Designing a nanobody against a bacterial cyclic nucleotide-binding domain-containing protein

The target sequence: MRYLSHAVLHAGQVYRQSLVAIVDGKVEVSRFDREEHSTVFVSGLVAVVADNRVTNVNIGQLDRIVKTAPLVETAILRAMRYMKGRSLFVNAGDVPRLIVLQR

The starting nanobody, numbered sequentially along its chain: QVQLVESGGGLVQAGGSLRLSCAASGYTDNINSYGWYRQAPGKERELVAGIAAGDDDTYYADSVKGRFTISRDNAKNTVYLQMNSLKPEDTAVYYCAALVVGRRPTLYWGQGTQVTVSS

The two are predicted to dock like this:
């Protein structure tokens, strides 16, 4: 399943209008350049986190950050800052997970 | 669980219009977005249009931009696809889908409605 999102937060980068998937345990991010099967439109941000390190508190805080931000760009900035500060981005050896952060 | 029921398909001549409806029921409060998909014979199912459940954010495939309009009526838990300027290439089974997000995103499907566009 490939998720189409206005913003994918992965590995310290923001990918705009991008497709994201986990394929064979690896994160694949690409710009959308044609319709593909198994694509799902997502409302909100898609954050790529290390599932082996993320906590329910982290997820709750990310959700609150995104829901309370006055603008989508503020939500992206604050979510990226939080993920960096809590070391939530995927590194080598981590198990990746996609989280939908809905405004 | 979310249940989706499509209606409004049929036979139409090229250049004509149809309006598809998708009625959602069940646990609809957690729906993130809706999508209309289509599958032509011998092809894979493709996303045609999407709409956010909570705002006016939408997506359209390039092949339908300017001809199709997705909309919703939250009071009725219903999503619509207005299809104008139909072409034979639009012939397919059209499916409604709803994305429910939580710890694992889940996609729920309707049973589909046939749209046939004749020359």

All structures and changes in binding described here come from computation, not from experiment.

Q: What does A52G+R103P, in CDR2 and CDR3, do to the starting binder?

A: Predicted affinity is higher, and this becomes the baseline, the best design so far. R103 brings a positive charge near the target's R97, and proline removes that likely repulsion, although a backbone hydrogen bond to R97 goes too. Position 52 only grazes the target's F41 and S43 with either residue. The binder's D57 gains a hydrogen bond to S43, while its L99 loses the target's V42. Charge relief is a plausible cause, but the substitutions are not tested separately.

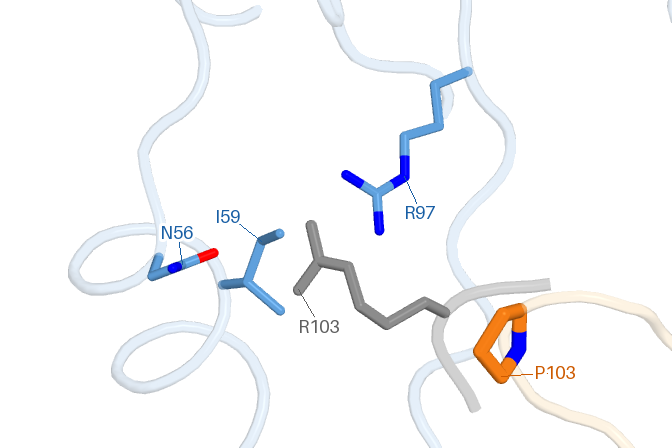
R103P near the target's N56, I59 and R97, with the old side chain gray, the new one orange and the target's residues blue. Throughout, dashed lines are the polar contacts of just the one model drawn; only those that persist from model to model count as bonds in the text.

Q: How does the baseline respond to N32Y+S33T in CDR1?

A: Predicted affinity is much lower, and the pair is dropped. In the baseline, N32 hydrogen-bonds to the target's Q102 and the backbone of S43, while S33 bonds to the backbone of F41. The variant has no reliable binding pose. Threonine keeps serine's hydroxyl, so replacing the compact asparagine amide with a bulky ring is the likelier problem.

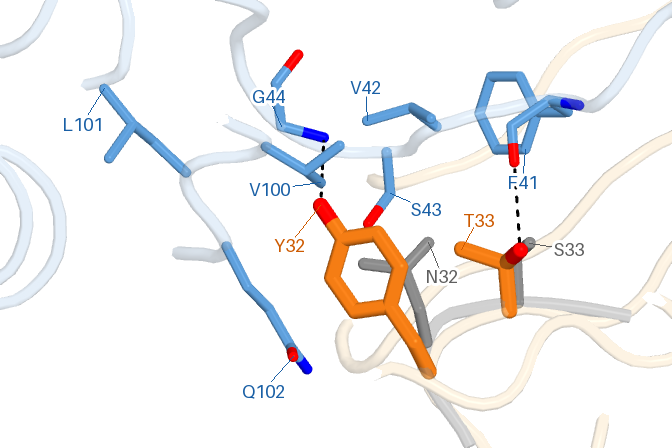
N32Y+S33T beside the target's F41, S43 and Q102.

Q: What comes of L99I+P105N in CDR3?

A: The baseline stays, as predicted affinity is lower. L99 and P105 rest against the target's V40 and Y3, respectively. The variant docks differently, with I99 against the target's V54, T55 and N56, and N105 hydrogen-bonding to D51 and R97. These polar contacts apparently do not make up for the original hydrophobic fit.

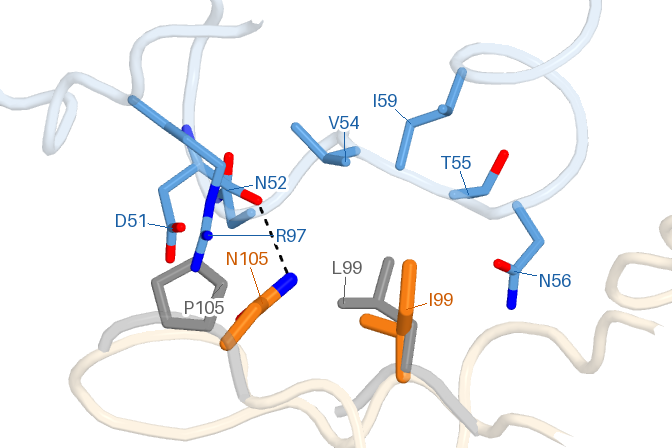
L99I+P105N with the target's D51, V54, T55, N56 and R97, the old binder overlaid on the new pose.

Q: What happens with N32L+G50M, in CDR1 and CDR2?

A: Predicted affinity falls far lower, and neither is kept. No dependable pose emerges. Leucine is close to asparagine in size, but its side chain cannot hydrogen-bond to the target's S43 or Q102. Methionine adds bulk where G50 just brushes the target's F41. Either could be responsible.

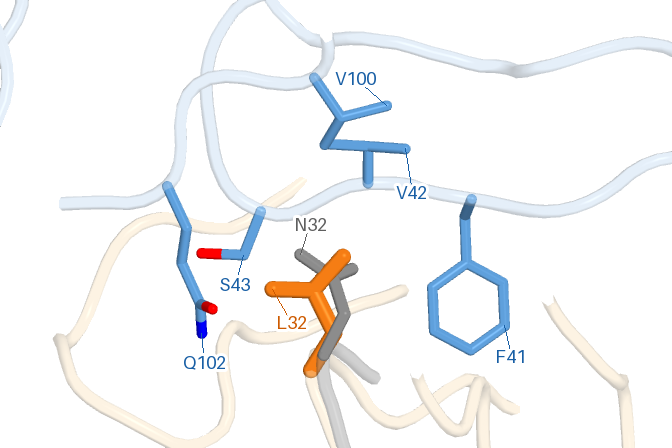
N32L next to the target's S43 and Q102.

Q: What is the effect of P105L in CDR3?

A: It gives higher predicted affinity and becomes the baseline. Proline touches the target's Y3, whereas leucine reaches both Y3 and V100, probably covering more of this hydrophobic strand surface. The binder's L99 also regains the target's V42, and its framework D62 forms a salt bridge with the target's R34.

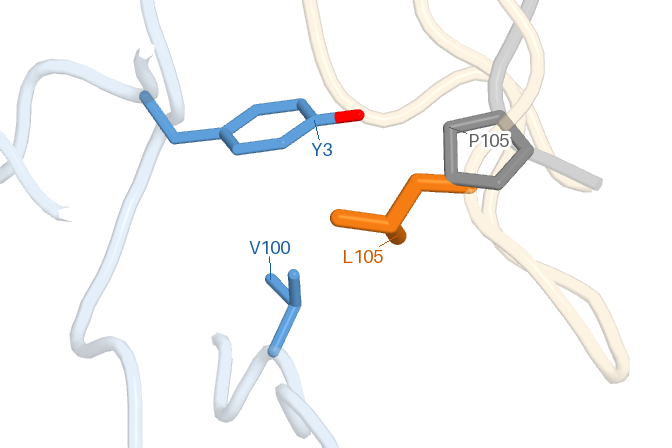
P105L with the target's Y3 and V100.

Q: How does T58F+L107W, in CDR2 and CDR3, compare?

A: Predicted affinity is far lower, so the baseline stands. L107 lies against the target's M1 and V40, and tryptophan keeps both while adding Y3. F58, like the threonine it replaces, hardly meets the target, skimming H6 and F41. The contacts do not explain the loss, though either large ring may fit poorly.

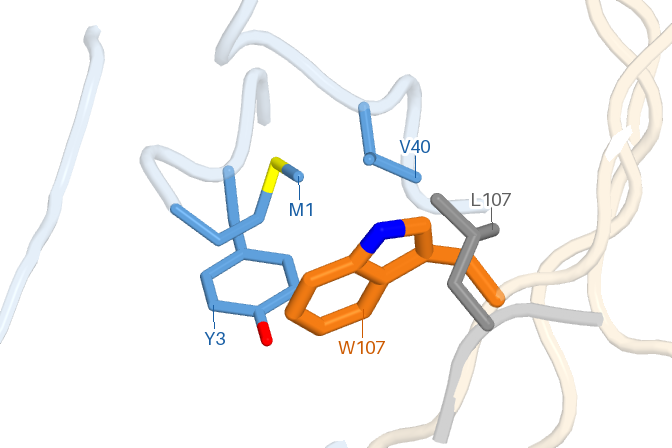
L107W among the target's M1, Y3 and V40.

Q: Where does S33T+G52A+L105P, spanning all three CDRs, lead?

A: It leads to lower predicted affinity and is set aside. T33 keeps the hydrogen bond to the target's F41 backbone and extends its packing to V42 and S43, while A52 remains marginal. P105 loses the target's V100 and scarcely reaches Y3. The binder's D57 trades its bond to S43 for one to the target's H6, and the D62 salt bridge disappears. Undoing the helpful leucine probably contributes.

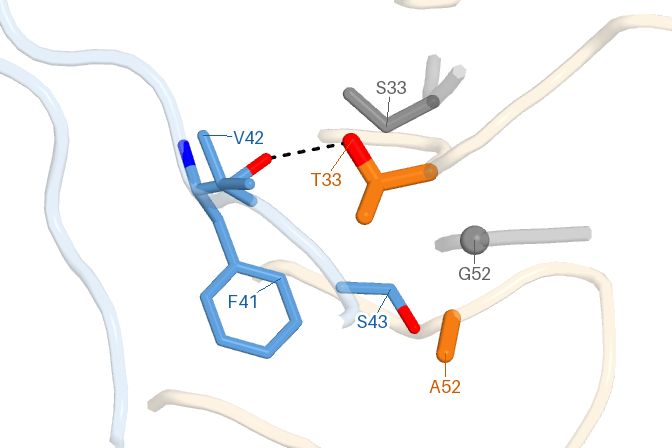
S33T+G52A near the target's F41, V42 and S43.

Q: What does G54R+D55S+T58I do in CDR2?

A: Predicted affinity moves higher, and all three enter the baseline. D55 has no lasting contact, but serine in its place hydrogen-bonds to the target's S43. Position 54 makes no stable contact as glycine or arginine, and position 58 still only brushes the target's F41. The new bond is the visible gain, though the loop's more positive charge or altered shape could also matter.

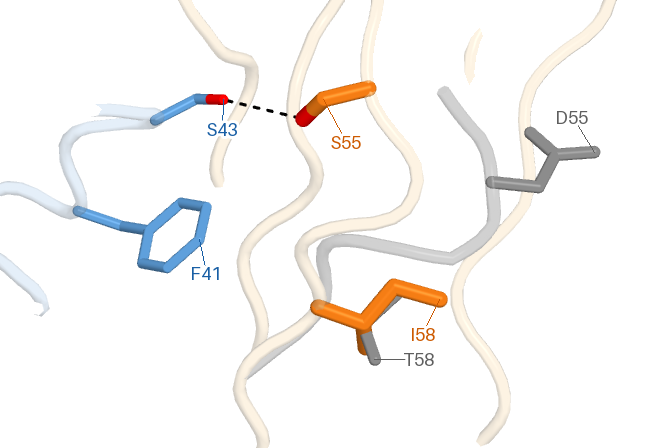
D55S+T58I with the target's F41 and S43, the old binder overlaid on the new pose.

Q: How does Y59A+L99I+L105Y, in CDR2 and CDR3, fare?

A: Much lower predicted affinity rules it out. Y59 spreads its ring across the target's L4, F32 and F41, and alanine retains only F41. I99 keeps leucine's contacts with the target's V40 and V42. Y105 keeps Y3 and V100 and adds a hydrogen bond to the target's L98 backbone. Losing the ring at 59 is the most apparent cost, but it is not isolated.

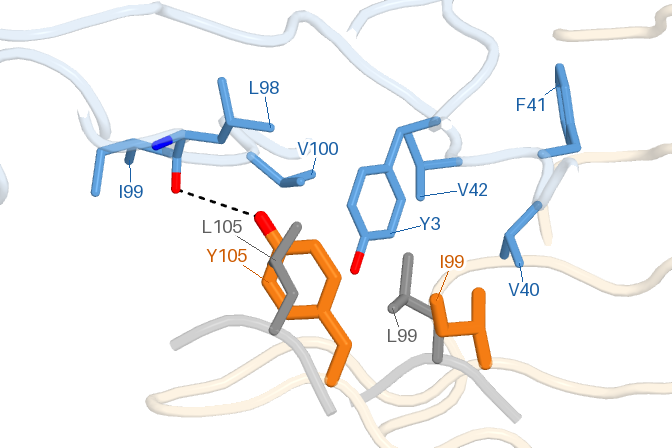
L105Y+L99I with the target's Y3, V40, V42, L98 and V100.

Q: What follows from S55I+V101Y, in CDR2 and CDR3?

A: Predicted affinity is far lower, and both are discarded. Isoleucine has no hydroxyl to continue S55's bond to the target's S43, and the binder's N32 also loses its bond to the target's Q102. Y101 sits against the target's V100, as valine does, without gaining a partner. The weakened polar network may account for the result.

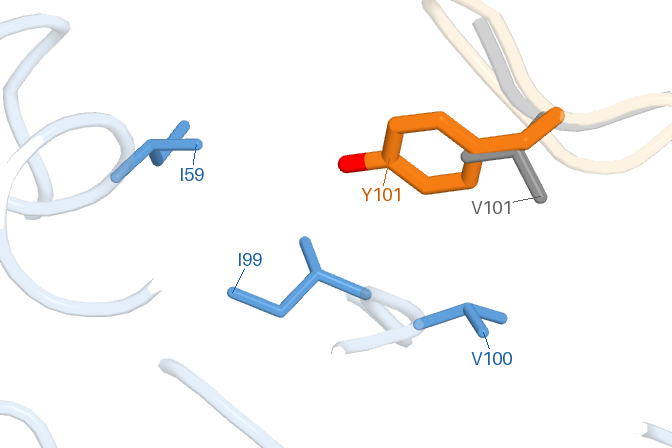
V101Y near the target's I59, I99 and V100.

Q: What about S33I in CDR1?

A: Predicted affinity is lower, leaving the baseline unchanged. Isoleucine still touches the target's F41, but the hydrogen bond to that residue's backbone is gone, suggesting that position 33 needs a hydroxyl. The binder's L99 also slips off the target's V42. Its R104 gains a salt bridge to the target's D51, but comes near the like-charged R97.

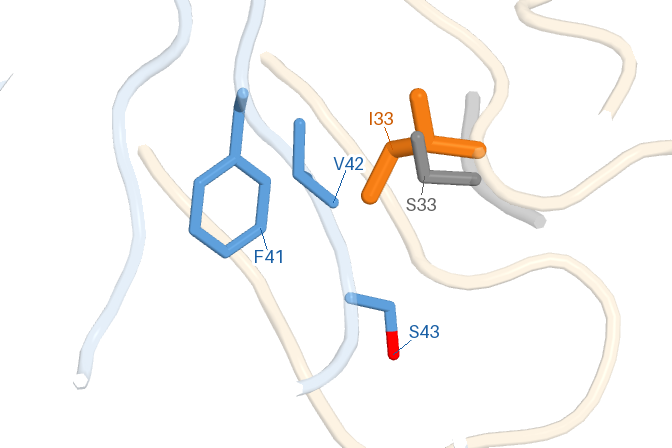
S33I beside the target's F41, V42 and S43.

Q: How does G50L+I51T+Y59F in CDR2 turn out?

A: The trial ends with much lower predicted affinity and is not carried forward. F59 preserves tyrosine's packing on the target's L4, F32 and F41, and position 51 stays peripheral. L50 now presses on F41, while the binder's D57 switches its bond from S43 to the target's H6 and its E44 leaves the target's H37. Filling the space at 50 may nudge the binder out of place.

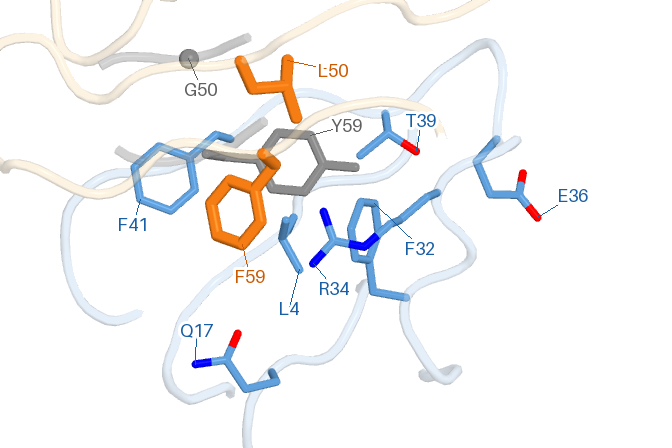
Y59F+G50L with the target's L4, F32 and F41.

Q: What results from N32T+P103L+L105I, in CDR1 and CDR3?

A: Predicted affinity is again far lower, and the baseline holds. T32 touches the target's Q102 but makes neither of asparagine's hydrogen bonds. L103 keeps a backbone bond to the target's R97, which P103 also makes in the current baseline. I105 contacts the target's Y3, L98 and V100. With CDR3's contacts preserved, suspicion falls on position 32.

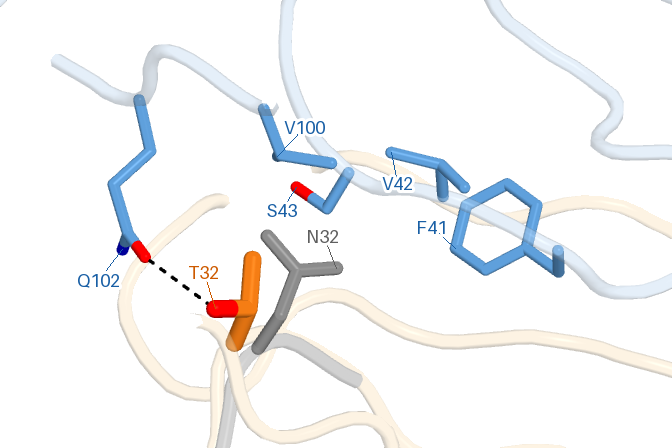
N32T next to the target's S43 and Q102.

Q: How does the binder take N32Y+G50V+Y59V, in CDR1 and CDR2?

A: With much lower predicted affinity, the variant is dropped. It cannot be placed on the target with any certainty. It removes the amide that bonds to the target's S43 and Q102, adds bulk beside F41 and takes away the ring covering L4, F32 and F41. Their separate costs cannot be told apart.

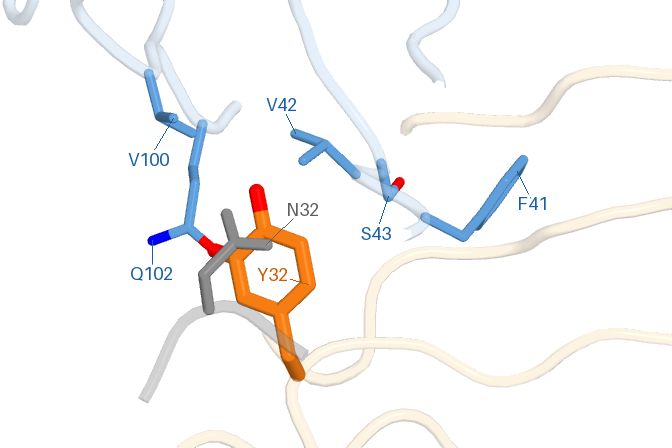
N32Y near the target's F41, S43 and Q102.

Q: What does L105P do by itself in CDR3?

A: Predicted affinity is lower, so leucine stays. Proline holds on to the target's Y3 but loses V100, and a new bond from the binder's D57 to the target's G44 backbone does not compensate. This mirrors the earlier P105L trial and supports the value of leucine's reach.

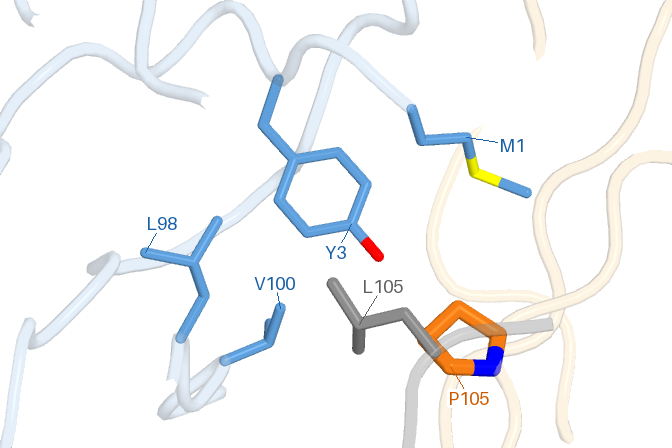
L105P with the target's Y3, L98 and V100.

Q: What is the outcome of G50V+D57T in CDR2?

A: Predicted affinity drops far lower, and neither is adopted. T57 still touches the target's F41 but lacks aspartate's bond to S43. V50 comes against F41, while the binder's S33 and Y59 lose their packing on it, and Y59 also leaves the target's L4. As with leucine, a side chain at 50 may displace better contacts.

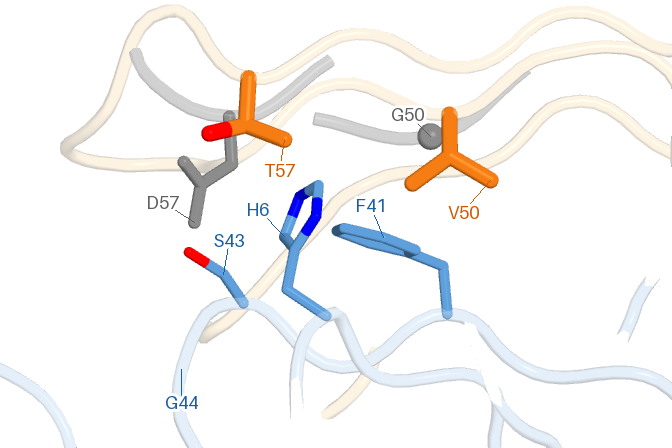
D57T+G50V around the target's F41 and S43.

Q: What does T28I+S33T+P103D, in CDR1 and CDR3, bring?

A: It brings higher predicted affinity and becomes the baseline. T33 keeps the bond to the target's F41 backbone and adds packing on V42 and S43, so the earlier losses involving S33T probably arose from its companions. D103 keeps the backbone bond to the target's R97, and its negative charge may suit that neighbour, although no salt bridge appears. Position 28 has no consistent contact before or after. The binder's L105 also reaches the target's L98. No single substitution can claim the gain.

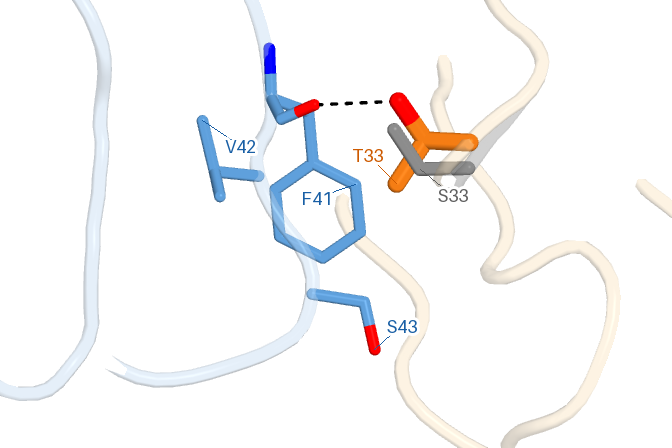
S33T against the target's F41, V42 and S43.

This last baseline is the best design overall, with a confidently modelled interface and far higher predicted affinity than the start. It carries T28I+S33T+A52G+G54R+D55S+T58I+R103D+P105L.

The final sequence: QVQLVESGGGLVQAGGSLRLSCAASGYIDNINTYGWYRQAPGKERELVAGIGARSDDIYYADSVKGRFTISRDNAKNTVYLQMNSLKPEDTAVYYCAALVVGDRLTLYWGQGTQVTVSS

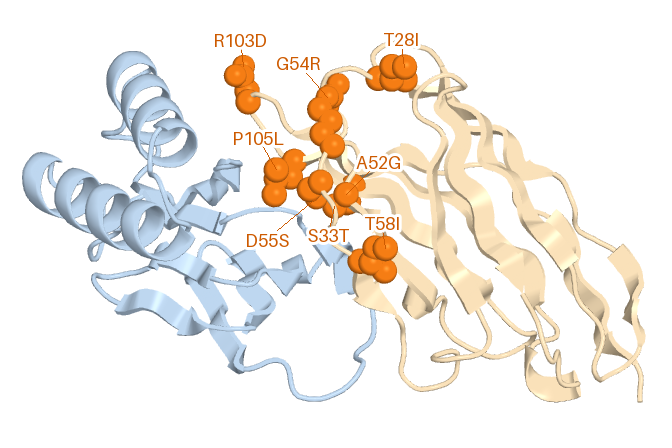
The whole final complex, with the target pale blue, the binder pale orange and the side chains that differ from the start as orange spheres.

Around the target's F41, S43 and Q102, the predictions favor compact hydrogen-bonding residues on the binder: asparagine at 32, threonine or serine at 33, serine at 55 and aspartate at 57. They favor tyrosine at 59, across the target's L4, F32 and F41, and glycine at 50, leaving room beside F41. The framework's Y37 adds a bond to the target's T39 backbone.

On the neighbouring hydrophobic surface, they favor aliphatic CDR3 side chains: L99 on the target's V40 and V42, V101 on V100, L105 across Y3, L98 and V100, and L107 on M1 and V40. Binder position 103, beside the target's R97, appears better without a positive charge.

The predictions argue against replacing N32, enlarging G50, removing the hydroxyl at 33 or 55, shrinking Y59, returning 105 to proline and adding large rings to CDR3. The evidence is firmest at 33 and 105, where substitutions are tested alone, while the other preferences are inferred from combinations.